Q: How can a small protein cover a site that mixes greasy side chains and charged groups while also satisfying the backbone of an exposed strand? The target is a bacterial DUF4180 domain-containing protein, and the design is a 71-residue minibinder.

Target: MPAFEHDAGMIALPANRLDAAFFQLRSGVAGAVLQKFINYRLRVALLGDITPWLAQSNALQDFVREANRGEQVWFLPSLAELEQRLGA

Starting binder: MKKEELPLLKGYSVDEIIEAYRLAKKGGFVELVGDKIVYVGEFISSSKIRVVLFSFDEEKNKLYAKPIPLN

Co-folded model of the target and the binder:
């Protein structure tokens, strides 16, 4: 039996093209979106610079830090970083 | 499609994005234009496709889903 922890697929999304409500944690959008990806057994990588959002919200900083410690949702600067994290 | 309560990316819902992912996972490029999800790439049979990358072309106003063979 295979023991693949990464057998679920991964979707990489351009962070600067997401609905702004995603980054406004009080909206509840991020939680709902991510739960839906979890239900479909899809991991998510959000690629790009979100510094403007991080600068305005300590809660978002904490959220991103905790997400990056896990395997379900990653916030990364670029595809190159994602490739390194998945296969390096 | 219009019933989605979770818009995610350039007006497309989470469900529409997942549908495009599943098509691209088969080894082809996918284009999202208006209400349509169109398979536009070559068929590449590969069990090594682990990532589908979404990107938006501002000049053409089109969202693409591209399989990335990462191994």
């Amino acid at each position: 039996m295979p023991a693949f922890e990464h057998d679920a697929g991964m979707i990489a999304l351009p962070a600067n093209r997401l609905d702004a409500a995603f980054f406004q944690l009080r909206s509840g959008v991020a939680g709902a979106v991510l739960q839906k990806f979890i239900n479909y057994r899809l991991r998510v990588a959000l690629l790009g610079d979100i510094t403007p959002w991080l600068a305005q919200s300590n809660a978002l900083q904490d959220f991103v830090r905790e997400a990056n410690r896990g395997e379900q949702v990653w916030f990364l600067p670029s595809l190159a970083e994602l490739e390194q994290r998945l296969g390096a | 499609m219009k019933k989605e309560e979770l818009p995610l990316l350039k007006g497309y819902s989470v469900d529409e994005i997942i549908e495009a992912y599943r098509l691209a996972k088969k080894g082809g490029f996918v284009e999202l234009v208006g209400d349509k999800i169109v398979y536009v790439g070559e068929f590449i049979s590969s069990s090594k496709i682990r990532v589908v990358l979404f990107s938006f072309d501002e000049e053409k106003n089109k969202l693409y889903a591209k399989p990335i063979p990462l191994n």

A: The starting model pairs the binder's third strand with a target strand and sets a loop and helix alongside. Every structure and binding effect here, however believable, is computed rather than measured. Residues are the binder's unless assigned to the target, and each round is compared with the best design so far, the reference.

Q: What does p.Leu8Tyr + p.Leu9Gln do? Leu8 touches target Leu18, Val33 and Phe37, and Leu9 touches target Pro14, Arg17 and Leu18.

A: It is predicted to weaken binding. Tyr8 moves toward target Pro14 and gives up a backbone hydrogen bond to target Asp19, while Gln9 disengages. The leucines probably suit this greasy patch better.

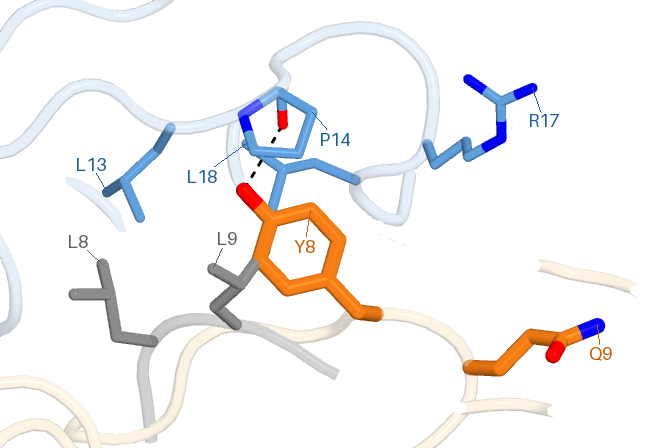
The p.Leu8Tyr + p.Leu9Gln site near target Leu13, Pro14, Arg17 and Leu18, with old side chains overlaid in gray, new ones orange and target residues blue. The close-ups each come from a single predicted structure, whose polar contacts are dashed; the text follows the consensus of the predictions, so the two can differ.

Q: And p.Leu9Met + p.Leu53Gln? Leu9 has those same neighbors, and Leu53, on the third strand, meets target Ala12.

A: Predicted binding is about unchanged, so the reference stays. Met9 keeps leucine's partners, plausibly because it is also flexible and nonpolar. Gln53 reaches target Ala12 and Leu79.

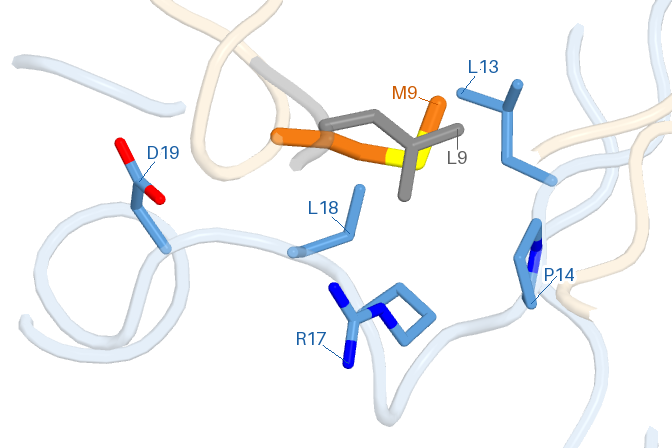
The p.Leu9Met site beside target Pro14, Arg17 and Leu18.

Q: What about p.Leu9Asn + p.Asp15Leu + p.Phe54Gly? Besides the loop leucine, this replaces a salt bridge to target Lys36 and a ring lying against target Ile11 and Leu13.

A: This is expected to be a much weaker binder, with no dependable placement on the target. Losses of both packing and charge pairing could contribute.

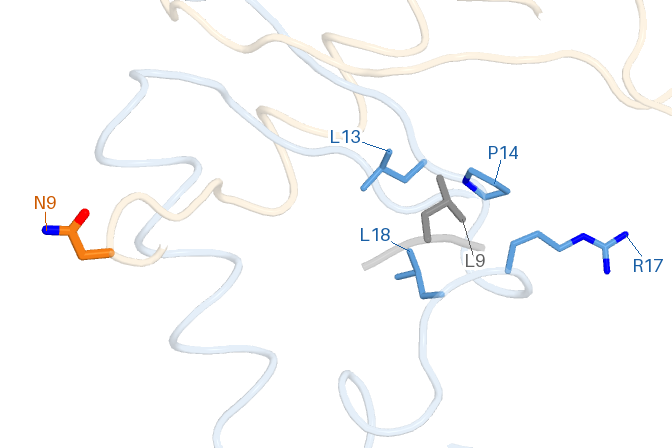
The p.Leu9Asn site, overlaid on the reference pose, near target Pro14, Arg17 and Leu18.

Q: What of p.Glu5Asp + p.Lys66Glu? Neither original residue has a lasting target contact.

A: The pair is predicted to strengthen binding and is carried forward. Neither new residue engages the target, so direct contacts do not explain it. Elsewhere, Arg50 no longer sits near target Arg43, which may ease repulsion.

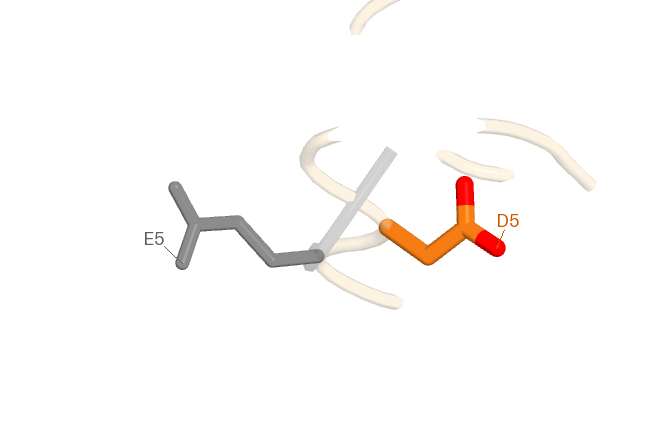
The p.Glu5Asp site, with no target residue near enough to draw.

Q: How does p.Gly28Asn + p.Tyr39Ile + p.Val51Phe fare? Of these strand residues, only Val51 touches the target, at its Met10.

A: It is expected to be a stronger binder and becomes the reference. Phe51 spans target Met10, Ala12, Leu79, Leu82 and Leu86. Arg50 gains a hydrogen bond to the backbone of target Leu86, and Leu53 meets target Leu79. The ring probably fills nonpolar space between the target's strand and helix, though its contribution is not isolated.

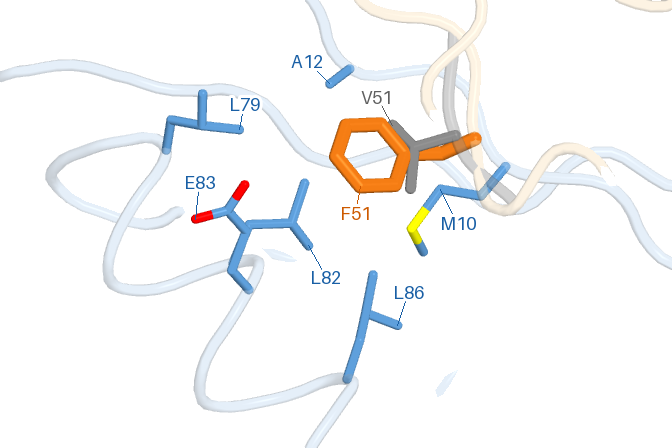
The p.Val51Phe site among target Met10, Ala12, Leu79, Leu82 and Leu86.

Q: And p.Leu6Tyr + p.Asp15Thr + p.Tyr21Phe? Leu6 rests on target Ala32 and Val33, Asp15 pairs with target Lys36, and Tyr21 contacts target Ile11 and Leu42.

A: These are predicted to weaken binding greatly, and no reliable complex emerges. Added loop bulk, the missing charge or the missing tyrosine hydroxyl could be responsible.

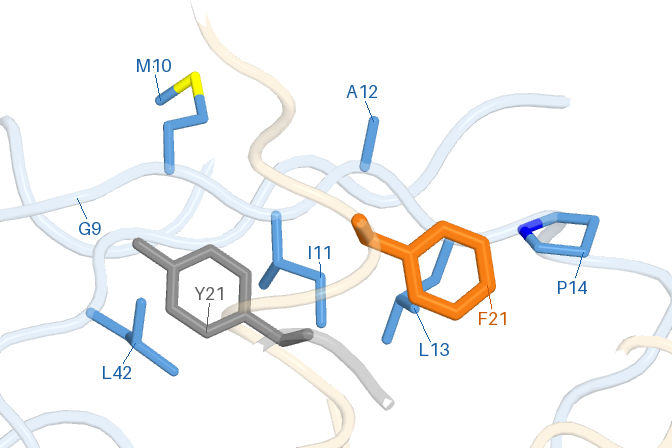
The p.Tyr21Phe site, overlaid on the reference pose, near target Ile11 and Leu42.

Q: What happens with p.Leu9Tyr + p.Tyr21Val + p.Val52Phe? Leu9 now touches target Leu13, Arg17 and Leu18, Tyr21 sits as before, and Val52 pairs its backbone with target Met10 and Ala12.

A: A far weaker binder is expected, its position uncertain. Valine may leave a gap where Tyr21 sat, while the new rings may crowd the loop and strand.

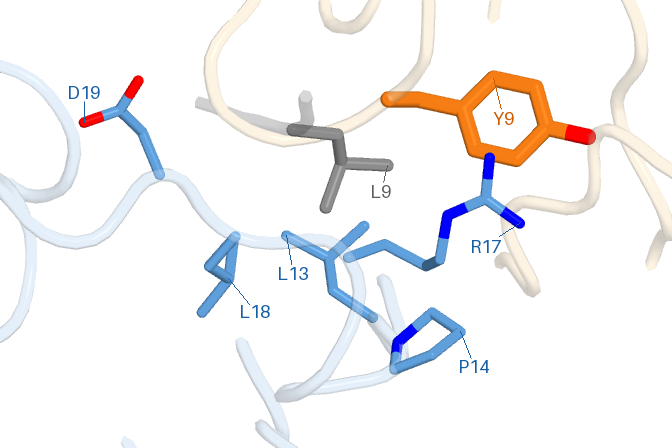
The p.Leu9Tyr site beside target Leu13, Arg17 and Leu18.

Q: And p.Leu8His + p.Val52Met? Val52 serves that strand pairing, and Leu8 now nestles against target Leu13, Leu18 and Phe37.

A: This is predicted to weaken binding sharply, leaving no trustworthy arrangement to inspect. Polar histidine probably suits the greasy patch poorly, and methionine favors a strand less than valine does.

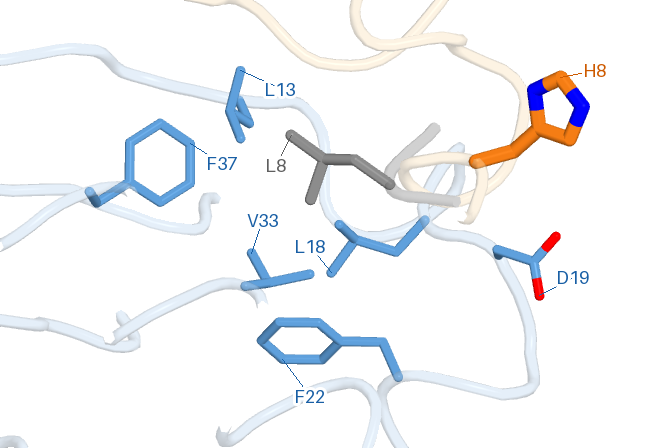
The p.Leu8His site, overlaid on the reference pose, near target Leu13, Leu18 and Phe37.

Q: What about p.Phe51Met + p.Phe54Tyr? Phe51 lies between the target's strand and helix, and Phe54 covers target Ile11 and Leu13.

A: The variant is expected to be a much weaker binder and cannot be placed with confidence. Losing one ring or burying a hydroxyl on the other may be costly.

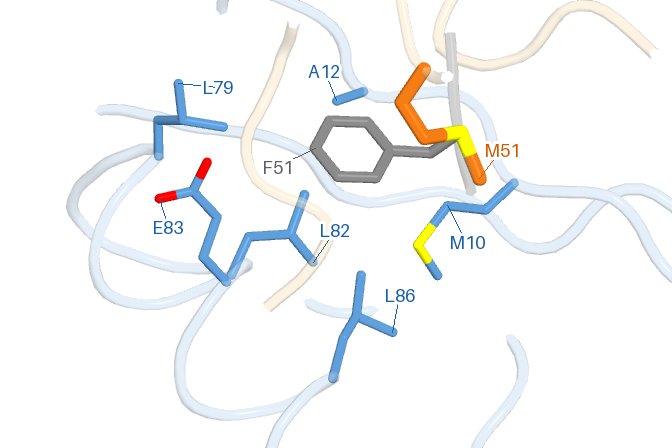
The p.Phe51Met site, overlaid on the reference pose, near target Met10, Leu79, Leu82 and Leu86.

Q: How about p.Leu9Glu + p.Phe51Ile, replacing the leucine against target Arg17 and that same bridging ring?

A: It is predicted to weaken binding. The binder shifts, Glu9 only grazes target Arg17, and Ile51 keeps the helix but loses target Met10 and Ala12. An opposite charge apparently does not make up for the lost packing.

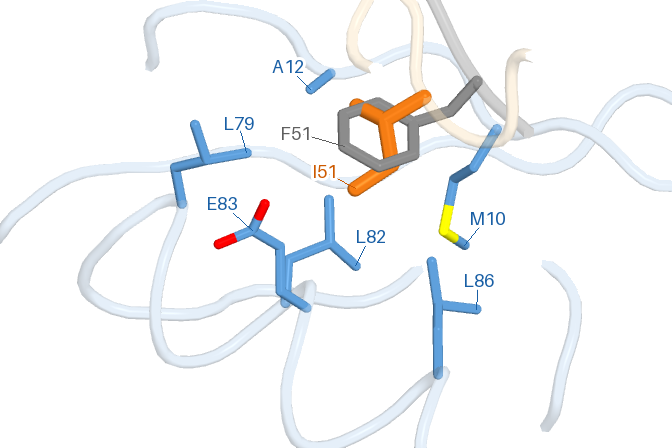
The p.Phe51Ile site with target Met10, Ala12, Leu79, Leu82, Glu83 and Leu86.

Q: And p.Pro7Ile + p.Ile18Thr + p.Val52Ala? Pro7 touches target Asp19, helical Ile18 meets target Phe37 and Tyr40, and Val52 pairs with the target strand.

A: A much weaker binder is expected. In a shifted complex, Ile7 hardly reaches target Asp19, and Thr18 trades target Phe37 for target Leu42. Ala52 keeps the backbone bonds, so poorer packing or a looser loop may be the cause.

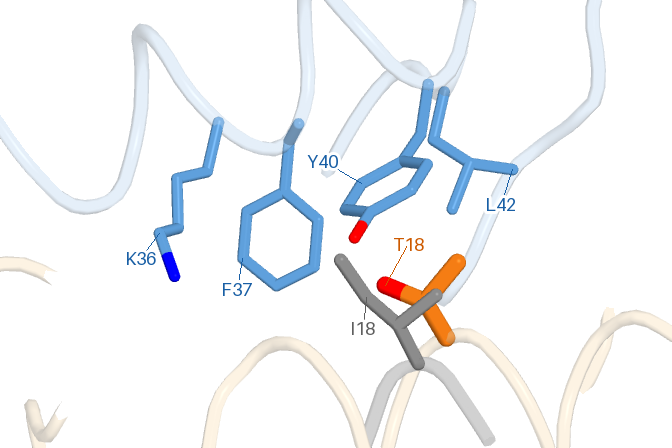
The p.Ile18Thr site near target Phe37, Tyr40 and Leu42.

Q: What does p.Val52Phe + p.Phe56Tyr do? Val52 bonds to target Met10 and Ala12, and Phe56 leans on target Arg17.

A: It is predicted to weaken binding severely, with no clear docking. A bulky residue at 52 might disturb the strand, but Tyr56 could also be at fault.

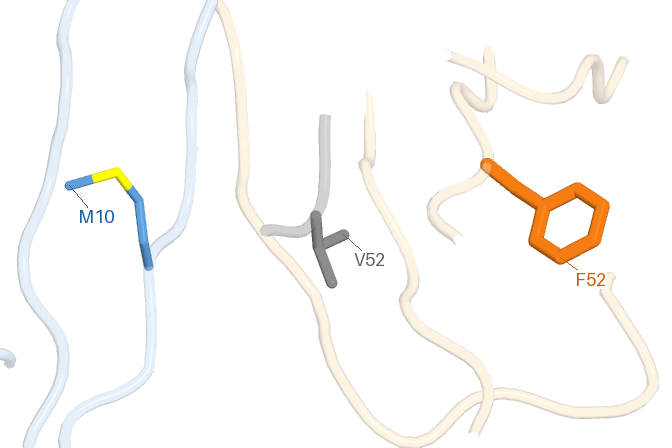
The p.Val52Phe site, overlaid on the reference pose, beside target Met10.

Q: And p.Ile18Trp + p.Phe51Met + p.Leu53Val? Ile18 contacts target Phe37 and Tyr40, while Phe51 and Leu53 share target Leu79.

A: This is expected to be a far weaker binder, and its contacts cannot be trusted. Tryptophan may overfill its space while the smaller strand residues underfill theirs.

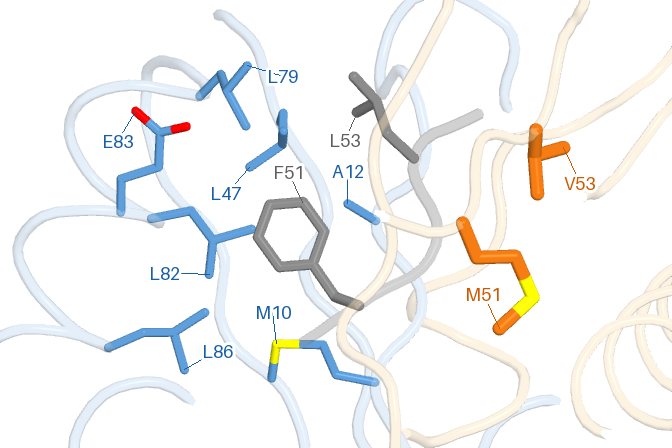
The p.Phe51Met + p.Leu53Val site, overlaid on the reference pose, near target Met10, Ala12, Leu79 and Leu82.

Q: What of p.Lys10Glu + p.Phe54Gln? Lys10 makes a backbone bond to target Arg17 despite their like charges, and Phe54 covers target Ile11 and Leu13.

A: Together they are predicted to weaken binding greatly, and no convincing complex results. Any benefit from reversing the charge is perhaps outweighed by putting an amide against nonpolar side chains.

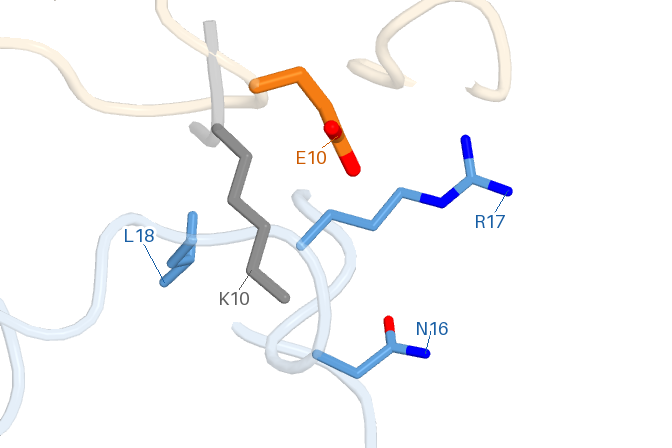
The p.Lys10Glu site beside target Asn16, Arg17 and Leu18.

Q: How does p.Leu9Tyr + p.Ile17Leu fare? Leu9 contacts target Leu13, Arg17 and Leu18, while Ile17 just brushes target Ile11 and Leu13.

A: It is expected to be a weaker binder. Leu17 settles against target Leu13, but Tyr9 touches only target Pro14 and Arg17, and Lys10 loses its backbone bond. The ring may fit the loop less snugly.

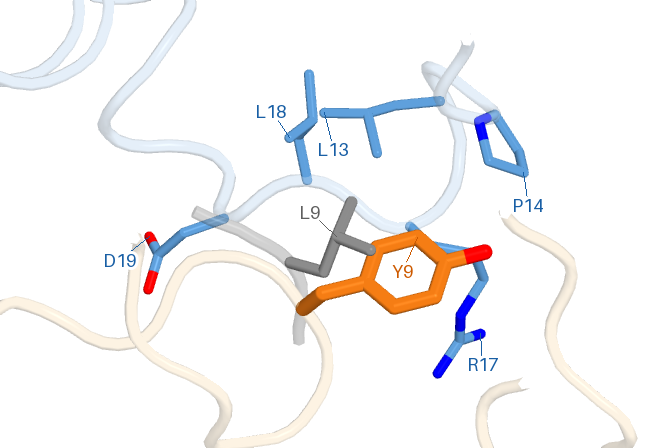
The p.Leu9Tyr site with target Leu13, Pro14, Arg17 and Leu18.

Q: And p.Arg50Pro + p.Leu53Val? Arg50 holds target Leu86, and Leu53 touches target Leu79.

A: The pair is predicted to weaken binding. Pro50 makes a backbone bond to target Met10 instead, Val53 has only glancing contacts, and Phe51 loses target Ala12. A looser hold on the target helix is a likely reason.

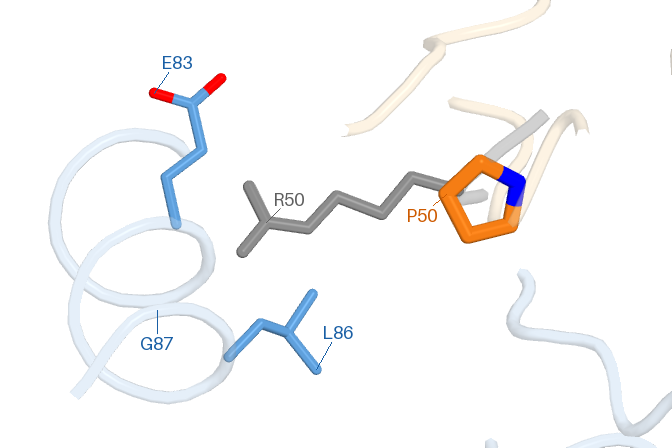
The p.Arg50Pro site near target Glu83, Leu86 and Gly87.

Q: What about p.Asp15Glu + p.Phe43Tyr + p.Phe56Tyr? Asp15 pairs with target Lys36, Phe43 has no stable target partner, and Phe56 meets target Arg17.

A: A much weaker binder is expected. Yet Glu15 keeps the salt bridge, Tyr56 still meets target Arg17, and Tyr43 remains unengaged. Lys10 stops resting on that arginine, but the contacts do not explain so large a drop.

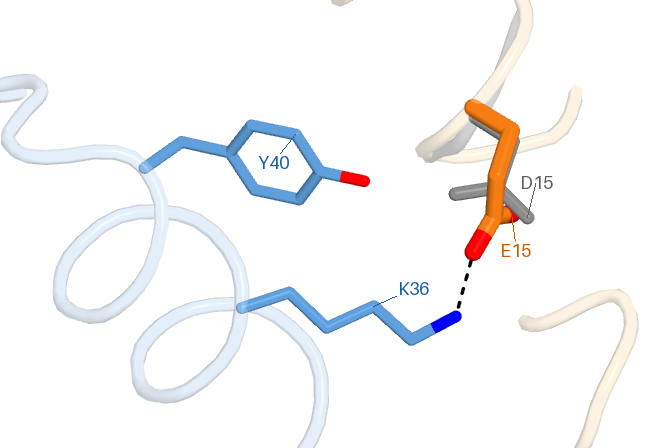
The p.Asp15Glu site beside target Lys36 and Tyr40.

Q: Which design comes out best overall?

A: The fifth round's, carrying p.Glu5Asp + p.Gly28Asn + p.Tyr39Ile + p.Val51Phe + p.Lys66Glu. It is expected to be a stronger binder than the start, with a confidently modelled interface.

Its sequence: MKKEDLPLLKGYSVDEIIEAYRLAKKGNFVELVGDKIVIVGEFISSSKIRFVLFSFDEEKNKLYAEPIPLN

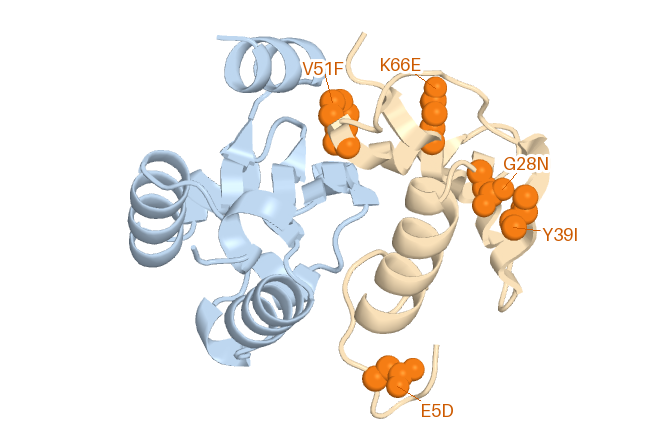
The whole complex, with the target pale blue, the binder pale orange and the substituted side chains as orange spheres.

Q: What does this target want from a binder?

A: The predictions favor strand pairing through Val52 and Phe54, flanked by nonpolar packing: phenylalanine at 51 and 54, leucine at 6, 8 and 9, and Val14, Ile18 and Tyr21 along the helix. Asp15, Arg50 and Phe56 complete the interface at target Lys36, Leu86 and Arg17, respectively. Met9 with Gln53 appears tolerated.

They disfavor variants with polar residues or tyrosine at 8 or 9, smaller side chains at 51, tyrosine at 56, or replacements at 15, 18, 21, 52 or 54. Because substitutions always come in groups here, each single-position preference remains an inference.